Nanobody design against a Gfo/Idh/MocA family protein

The target was a Gfo/Idh/MocA family protein from Tetragenococcus koreensis: MRNYQWGIIGTGDIAHQFVSQFKNNQSSISGVAARNFEKTKAFAQEYSIPSAYETVEELLDNPEIDMVYVAVPNNIHHYYITKSLQKGKHVLCGMCQIF

The starting nanobody, numbered sequentially rather than by an antibody scheme, was: EVQLQASGGGLVQPGGSLRLSCAASGIDLGFVNLSWYRQAPGKQREVVATILGAGYTVYQDSVEGRFTISRDMAKNTVYLQMNSLKPEDTAVYFCNALDFSRGFEDYWGQGTQVTVSS

Modelled complex:
């Protein structure tokens, strides 16, 4: 089982659901980014996430982040999924998954 | 144990087509993200196409409209249909599975060579 560092893209309800249910002791959520930096900072504080990034690009440029949870609406998630994959990250998409 | 076996590469003229296959064993395709990557000589490995566990597909800009990723759940196989091939598509192609049902382990198949003659 690998240890992954997770980045979160988005701070809406789907992001809250993912982070609040995150129970993997071998992985951690190390960063969050969204369009609204004040909401991003509040989200990071709420869940004790070490880094709130001013832009998604800053999050994706961090080589220590291995996994990205894309929690943005369908009309923009394609761009962030594509960018995350191009930066060498594994991607999980909250808006396009069926549980 | 998980195994991915890629096949279907070959030599093709510009404008031609190839279909790559990646047969999977030891995993359930409904619980993995499946990707095709390629690596040209002297270049970094880059993602080409991904199909998420729920069936959502994503393509690199340079291949969108020409390549199609798909899967056959009954055969536990993922495909990459490559049409309108160009010399810049020449690379070794690899399949990758990220298994999010078993601790987010990722698995790599061996590469298959695609050569588009100029």
């Amino acid at each position: 089982m690998r240890n992954y560092q997770w980045g979160i893209i988005g701070t809406g309800d789907i992001a809250h659901q993912f982070v609040s249910q995150f129970k993997n002791n071998q992985s951690s959520i190390s960063g969050v980014a969204a369009r609204n930096f004040e909401k991003t900072k509040a989200f990071a504080q709420e869940y004790s996430i070490p880094s709130a990034y001013e832009t998604v690009e800053e999050l994706l440029d961090n080589p220590e982040i291995d996994m990205v949870y894309v929690a943005v609406p369908n009309n923009i998630h394609h761009y962030y999924i594509t960018k995350s994959l191009q930066k060498g990250k594994h991607v999980l998409c909250g808006m396009c998954q069926i549980f | 144990e998980v195994q991915l076996q890629a096949s279907g590469g070959g030599l093709v003229q510009p404008g031609g087509s190839l279909r790559l296959s990646c047969a999977a064993s030891g995993i359930d395709l409904g619980f993995v993200n499946l990707s095709w990557y390629r690596q040209a000589p002297g270049k970094q490995r880059e993602v080409v196409a991904t199909i998420l566990g729920a069936g959502y597909t994503v393509y690199q800009d340079s291949v969108e409209g020409r390549f199609t990723i798909s899967r056959d759940m009954a055969k536990n196989t993922v495909y990459l249909q490559m049409n309108s091939l160009k010399p810049e598509d020449t690379a070794v192609y690899f399949c990758n599975a990220l298994d999010f049902s078993r601790g987010f382990e990722d698995y790599w198949g061996q590469g298959t060579q695609v050569t588009v003659s100029s």

All structures and effects on binding were predicted, not measured, and may be mistaken.

1. Tryptophan in place of Phe104, in the binder's CDR3, ranked worse than the starting design. Phe104 had rested against the target's Tyr4, Trp6 and Met67, with a hydrogen bond from its backbone to Tyr4. The mutant could not be placed reliably on the target, so there were no new contacts to compare. Both side chains are aromatic, which suggested that the larger double ring of tryptophan fitted this patch poorly. The starting sequence remained the working design.

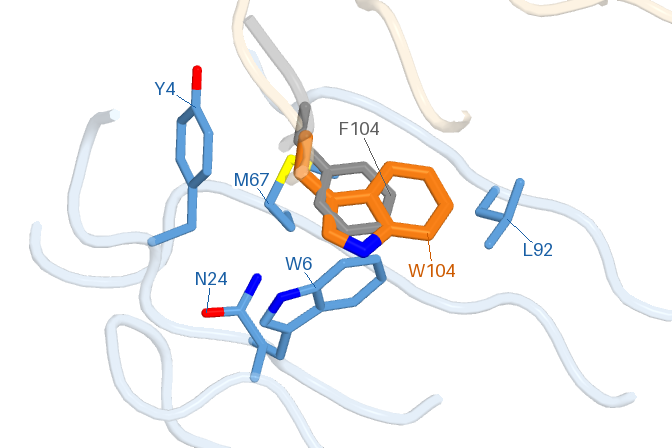
Tryptophan in place of binder Phe104 near target Tyr4, Trp6, Met67 and Leu92, with the old side chain in gray, the new one in orange and target residues in blue. Only one of the repeated predictions is pictured each time, with dashes for its possible hydrogen bonds; only those that persist from model to model count as bonds in the text.

2. Glycine in place of Thr50 and isoleucine in place of Leu52, both in the binder's CDR2, left the ranking about level. Thr50 had lain against target Leu85, while Leu52 only grazed target Val91, Cys93 and Cys96. Glycine, lacking a side chain, made no lasting contact, but Ile52 now reached Leu85. Elsewhere, binder Asp106 traded its salt bridge with target Arg2 for a hydrogen bond to target His90, and binder Glu105 lost its hydrogen bond to the backbone of target Met1. The gains and losses may have cancelled. Neither mutation was kept.

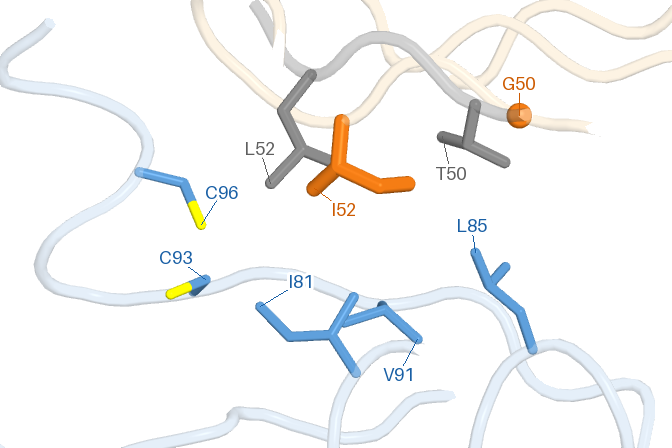
Glycine in place of binder Thr50 and isoleucine in place of Leu52, with target Ile81, Leu85, Val91, Cys93 and Cys96.

3. With methionine in place of the binder's Leu52, the design ranked better. Where leucine had only skimmed the target, methionine packed against target Val91, and binder Asp106 also gained a hydrogen bond to target His90. Methionine is longer and more flexible than the branched leucine and isoleucine, which probably helped it settle onto this nonpolar surface. Met52 entered the working design.

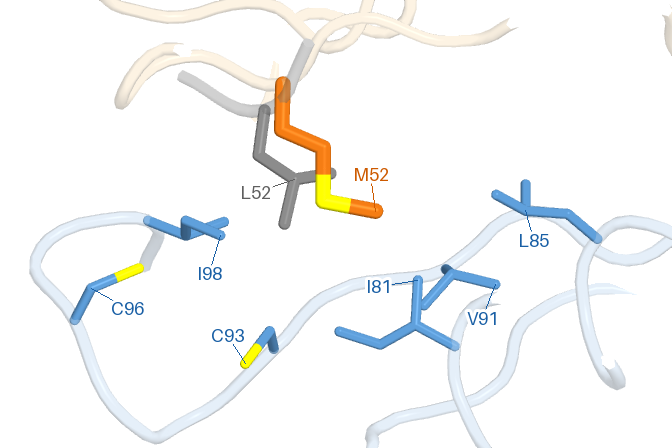
Methionine in place of binder Leu52, with target Ile81, Leu85, Val91, Cys93 and Cys96.

4. A mutant with tryptophan in place of Phe104 and glutamine in place of Glu105, both in CDR3, ranked far worse. In the working design, Phe104 touched target Tyr4, Trp6 and Leu92 and kept its backbone hydrogen bond to Tyr4. Glu105 lay against target Met1 and hydrogen-bonded to the backbone of Met1 and Arg2. No dependable complex emerged for the mutant. Tryptophan had already been unfavorable alone, so it probably contributed, but the effect of removing the glutamate's charge could not be separated. Both mutations were dropped.

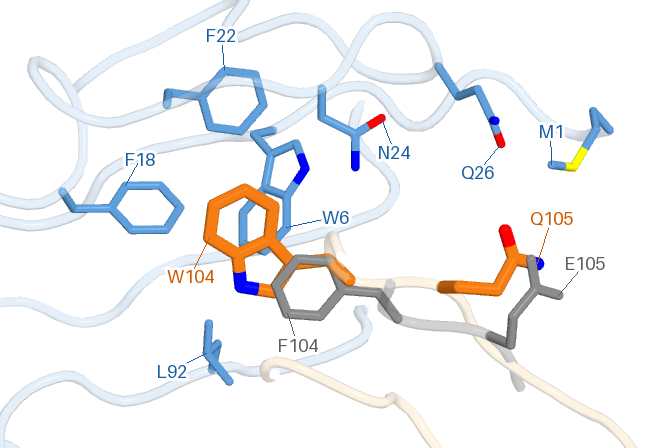
Tryptophan in place of binder Phe104 and glutamine in place of Glu105, with target Met1, Trp6, Phe18, Phe22 and Leu92.

5. Phenylalanine in place of Leu98 and valine in place of Asp106, again in CDR3, together ranked better. Leu98 had contacted target Met67 and His90, and the phenylalanine ring kept both while adding Trp6 and Val91. Val106 still packed against His90 but gave up the aspartate's hydrogen bond to it and the salt bridge with target Arg2. Binder Phe104 also lost its packing and hydrogen bond with target Tyr4. Broader nonpolar contact seemed to outweigh these losses, although neither mutation could be credited alone. Both were carried forward.

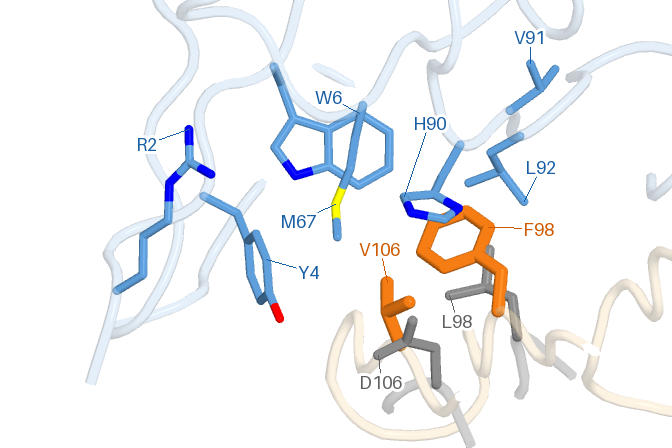
Phenylalanine in place of binder Leu98 and valine in place of Asp106, with target Arg2, Trp6, Met67, His90 and Val91.

6. Tyrosine in place of the binder's new Phe98 ranked far worse. The phenylalanine had sat among target Trp6, Met67, His90 and Val91, whereas the mutant's position on the target was uncertain. Tyrosine adds only a hydroxyl, but that group needs room and, when buried, a hydrogen-bonding partner. This largely nonpolar site may have offered neither. Phe98 stayed.

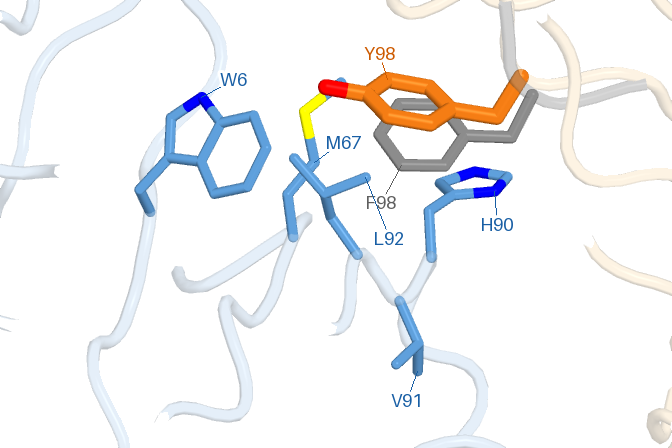
Tyrosine in place of binder Phe98, with target Trp6, Met67, His90, Val91 and Leu92.

7. The design ranked better with serine in place of Gly53, in CDR2. Neither residue made a persistent contact with the target, and the differences appeared elsewhere. Binder Val47, in the framework, shifted from target Leu85 to Gln86. The backbone of binder Tyr59 gained a hydrogen bond to Gln86, and binder Gln60 gained one to that residue's backbone. Serine allows fewer backbone conformations than glycine, so it may have acted indirectly by changing how the loop sat. Ser53 joined the working design.

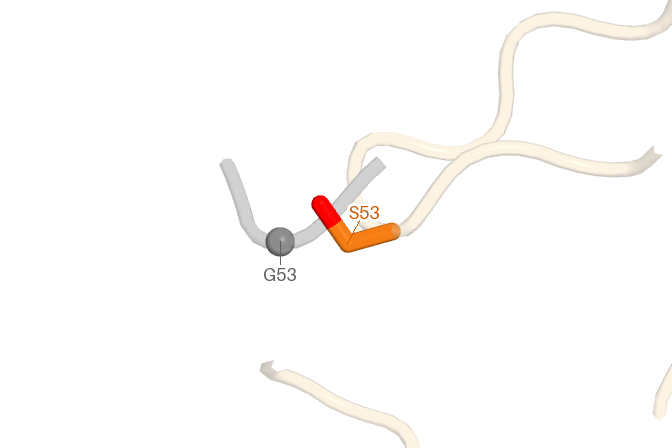
Serine in place of binder Gly53, with no target residue near enough to be drawn.

8. Glycine in place of Asn33 in CDR1, combined with aspartate in place of Asn96 in CDR3, ranked worse. Asn33 had hydrogen-bonded to the backbone of target Val91, and glycine offered no contact in return. Position 96 only brushed target His90, before and after. A new hydrogen bond from the backbone of binder Val106 to target Tyr4 evidently did not compensate. The lost Asn33 bond was a plausible cause, though the added negative charge could also have mattered. The working design kept both asparagines.

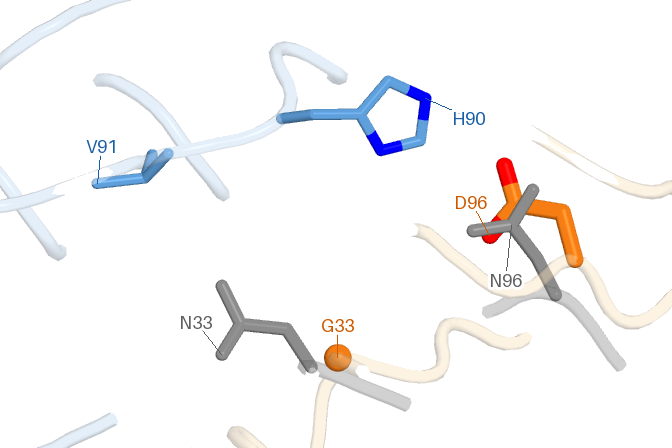
Glycine in place of binder Asn33 and aspartate in place of Asn96, with target His90 and Val91.

9. Arginine in place of Gly30 in CDR1 and histidine in place of Tyr56 in CDR2 gave a mutant that ranked better. Position 30 had no stable contact with the target in either form. Tyr56 had hydrogen-bonded to target His78 and packed against His78 and Ile81, while the smaller histidine lay against target Phe99 instead. That pairing of rings may have suited the site, but the contacts did not clearly explain the gain, and an indirect effect of Arg30 remained possible. Both mutations were retained.

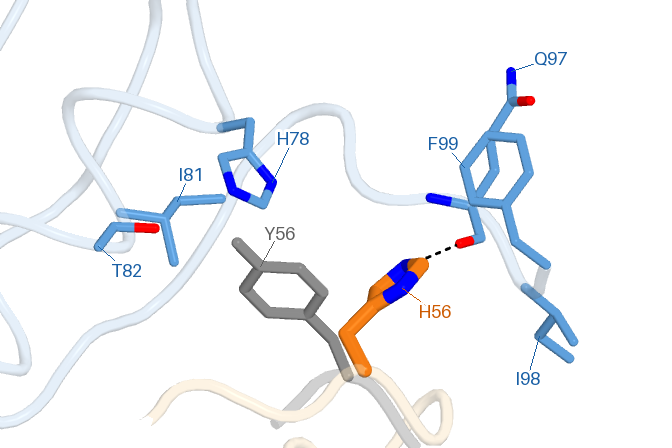
Histidine in place of binder Tyr56, with target His78, Ile81 and Phe99.

10. Histidine in place of the binder's Asn96 ranked worse. The asparagine had scarcely reached target His90, whereas histidine both packed against it and formed a hydrogen bond with it. The contacts therefore did not account for the result. Fitting a bulkier ring here, or stripping water from it, may have cost more than the new interactions returned. Asn96 was kept.

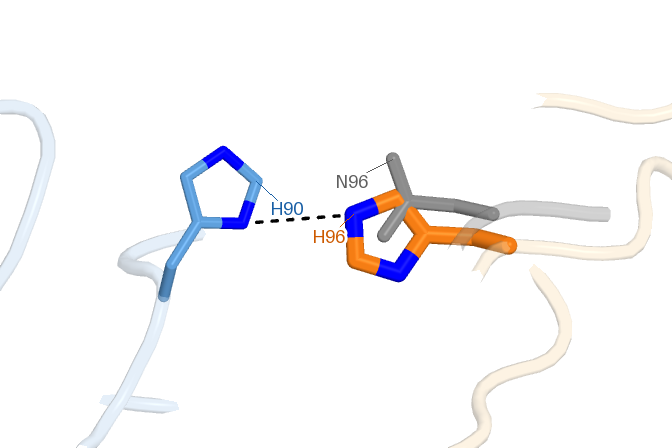
Histidine in place of binder Asn96, beside target His90.

11. With tyrosine in place of Val106, in CDR3, the design ranked far worse. Valine had fitted against target Tyr4 and His90. Tyrosine kept those partners, reached target Met67 and hydrogen-bonded to target Arg2, so added contacts were again a poor guide. One possibility was that the large ring crowded a region already occupied by binder Phe98 and Phe104. The working design was unchanged.

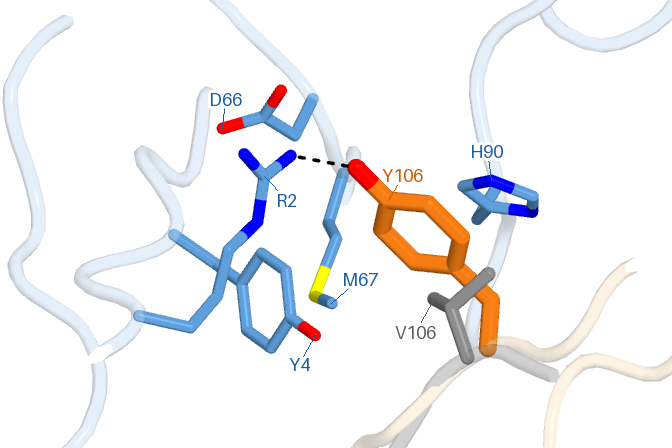
Tyrosine in place of binder Val106, with target Arg2, Tyr4, Met67 and His90.

12. Leucine in place of Met52 and aspartate in place of Val106, two returns to the starting binder, ranked far worse. By this stage Met52 rested on target Ile81 and Leu85, and Val106 on target Tyr4 and His90. The mutant yielded no trustworthy arrangement of the two proteins. The result agreed with the earlier advantage of methionine over leucine, and with a preference for a small nonpolar residue at 106, but did not show how the loss was shared. Neither reversion was adopted.

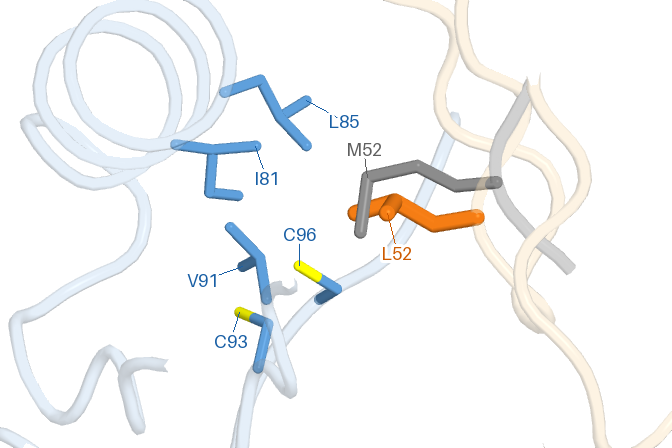
Leucine in place of binder Met52, with target Ile81, Leu85 and Val91.

13. A mutant carrying asparagine in place of Thr50 in CDR2 and glycine in place of Phe98 in CDR3 ranked far worse. Asn50 preserved the contact with target Leu85. Gly98, however, lost the ring's packing against target Trp6, Met67, His90 and Val91, leaving only a faint touch on His90. Binder Phe104 left target Leu92 and picked up Tyr4 and His90, and binder Asn96 gained a hydrogen bond to His90. The missing ring was the likelier cause, although the pair did not isolate it. Both mutations were discarded.

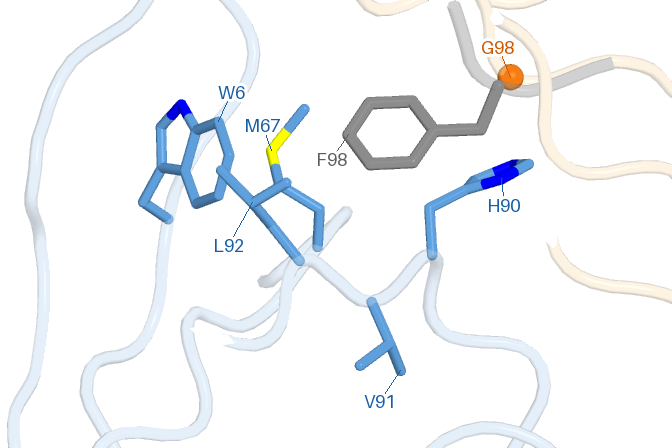
Glycine in place of binder Phe98, with target Trp6, Met67, His90 and Val91.

14. Arginine in place of the binder's Phe98 ranked far worse. The ring that had contacted target Trp6, Met67, His90 and Val91 was gone, and the complex could no longer be modelled with confidence. Burying a charge among mostly nonpolar groups is generally costly. Together with the tyrosine and glycine mutants, this suggested that the site called for bulk without a polar tip. Phe98 remained in the working design.

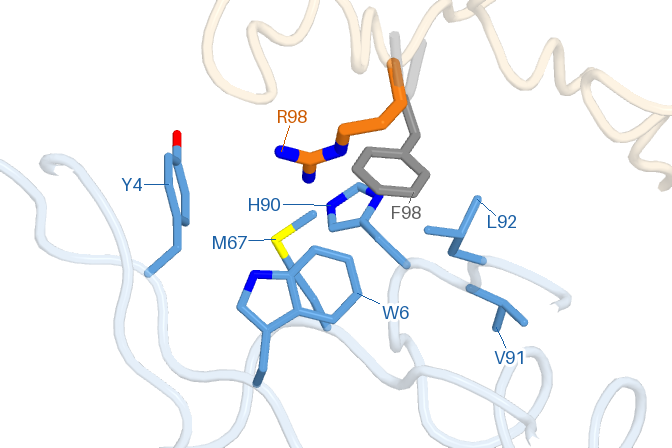
Arginine in place of binder Phe98, with target Tyr4, Trp6, Met67, His90 and Val91.

15. Restoring tyrosine in place of the binder's His56 and aspartate in place of its Val106 made the design rank far worse. Tyr56 gave up target Phe99 and recovered its packing with target His78 and Ile81 and its hydrogen bond to His78. Asp106 packed against target His90 and hydrogen-bonded to it, but lacked valine's contact with target Tyr4. Binder Met52 gained target Val91, while binder Phe98 lost it, binder Phe104 lost target Met67, and binder Gln60 lost its bond to the backbone of target Gln86. Aspartate at 106 was shared with mutant 12 and may have unsettled the nearby nonpolar packing, but it was not tested alone. His56 and Val106 stayed.

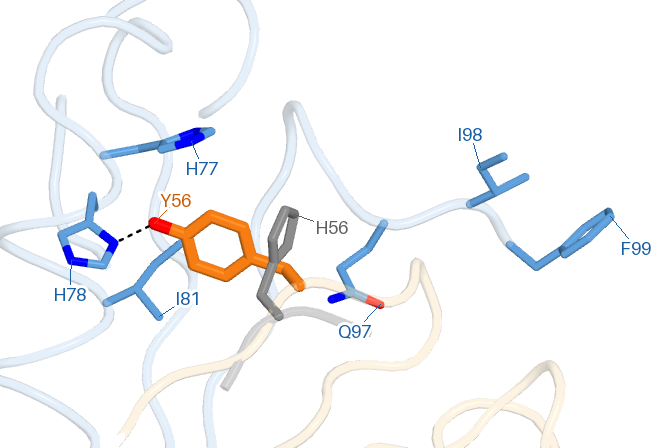
Tyrosine in place of binder His56, with target His78, Ile81 and Phe99.

16. Alanine in place of Val32 in CDR1, along with proline in place of Thr57 in CDR2, ranked better. Neither position engaged the target consistently before or after, so the contacts gave no explanation. Proline restricts the backbone and alanine takes less room than valine, so either could have adjusted the binder's own shape. Both passed into the working design.

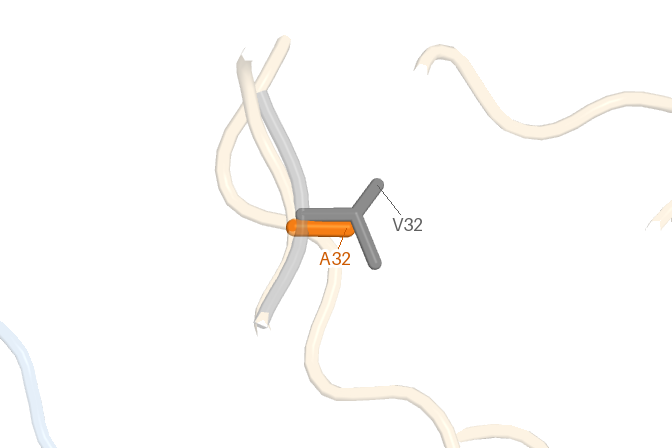
Alanine in place of binder Val32, with no target residue close enough to appear.

17. Glutamine in place of the binder's Val106 ranked far worse. Valine had packed against target Tyr4 and His90. Glutamine kept His90 and added a hydrogen bond to it but lost Tyr4, just as aspartate had. Because this mutation came alone, it strengthened the inference that compact nonpolar packing mattered more here than a hydrogen bond. Val106 was retained.

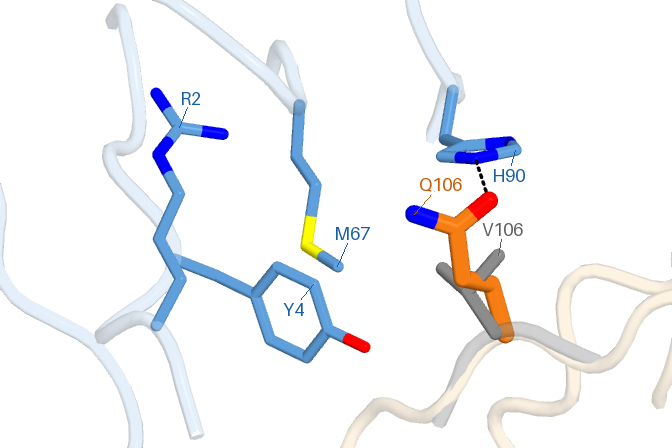
Glutamine in place of binder Val106, with target Arg2, Tyr4, Met67 and His90.

The best design overall was mutant 16, which differed from the start by Arg30, Ala32, Met52, Ser53, His56, Pro57, Phe98 and Val106. It ranked far better than the starting nanobody, and its interface was predicted with confidence.

Its sequence was: EVQLQASGGGLVQPGGSLRLSCAASGIDLRFANLSWYRQAPGKQREVVATIMSAGHPVYQDSVEGRFTISRDMAKNTVYLQMNSLKPEDTAVYFCNAFDFSRGFEVYWGQGTQVTVSS

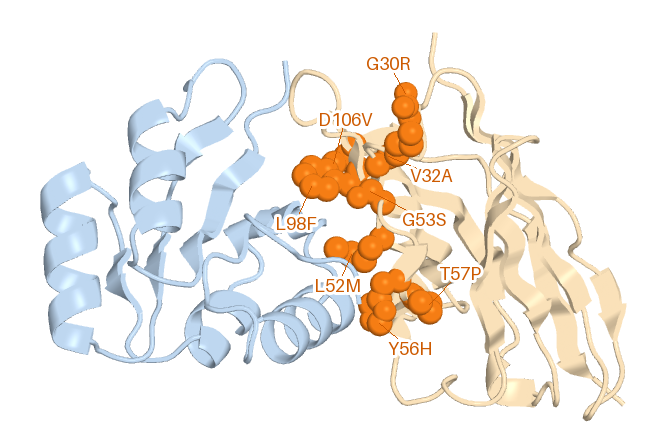
The whole final complex, with the target in pale blue, the binder in pale orange and the side chains that differ from the start as orange spheres.

Against this target, the predictions favored a closely fitted nonpolar group in CDR3. Binder Phe98 lay against target Trp6, Met67, His90, Val91 and Leu92. Around it, binder Phe104 shared Trp6, Met67 and Leu92, binder Phe100 touched Leu92, and binder Val106 covered target Tyr4 and His90. Of the side chains tried, plain phenyl rings were preferred at 98 and 104, and a small nonpolar one at 106.

The favored CDR2 covered a second patch, with a flexible, nonpolar Met52 on target Ile81, Thr50 and Val58 on target Leu85, Val58 also on target Thr82, and the His56 ring on target Phe99. Hydrogen bonds ran from binder Asn33 to the backbone of target Val91, and from binder Tyr59, Gln60 and Asp61 to target Gln86, against which binder Val47 also packed. Several of these positions were never varied, so their preferences remained open. Ser53 helped without a steady contact of its own, whereas Arg30, Ala32 and Pro57 were favored only within paired mutations.

The predictions argued against a hydroxyl, a positive charge or, probably, loss of the side chain at binder position 98. They also disfavored tryptophan at 104, large or polar residues at 106, histidine at 96 and, less certainly, removal of the Asn33 side chain. Extra hydrogen bonds did not by themselves raise the ranking, and preserving the nonpolar fit around target Trp6, Met67 and His90 appeared to matter more for predicted binding.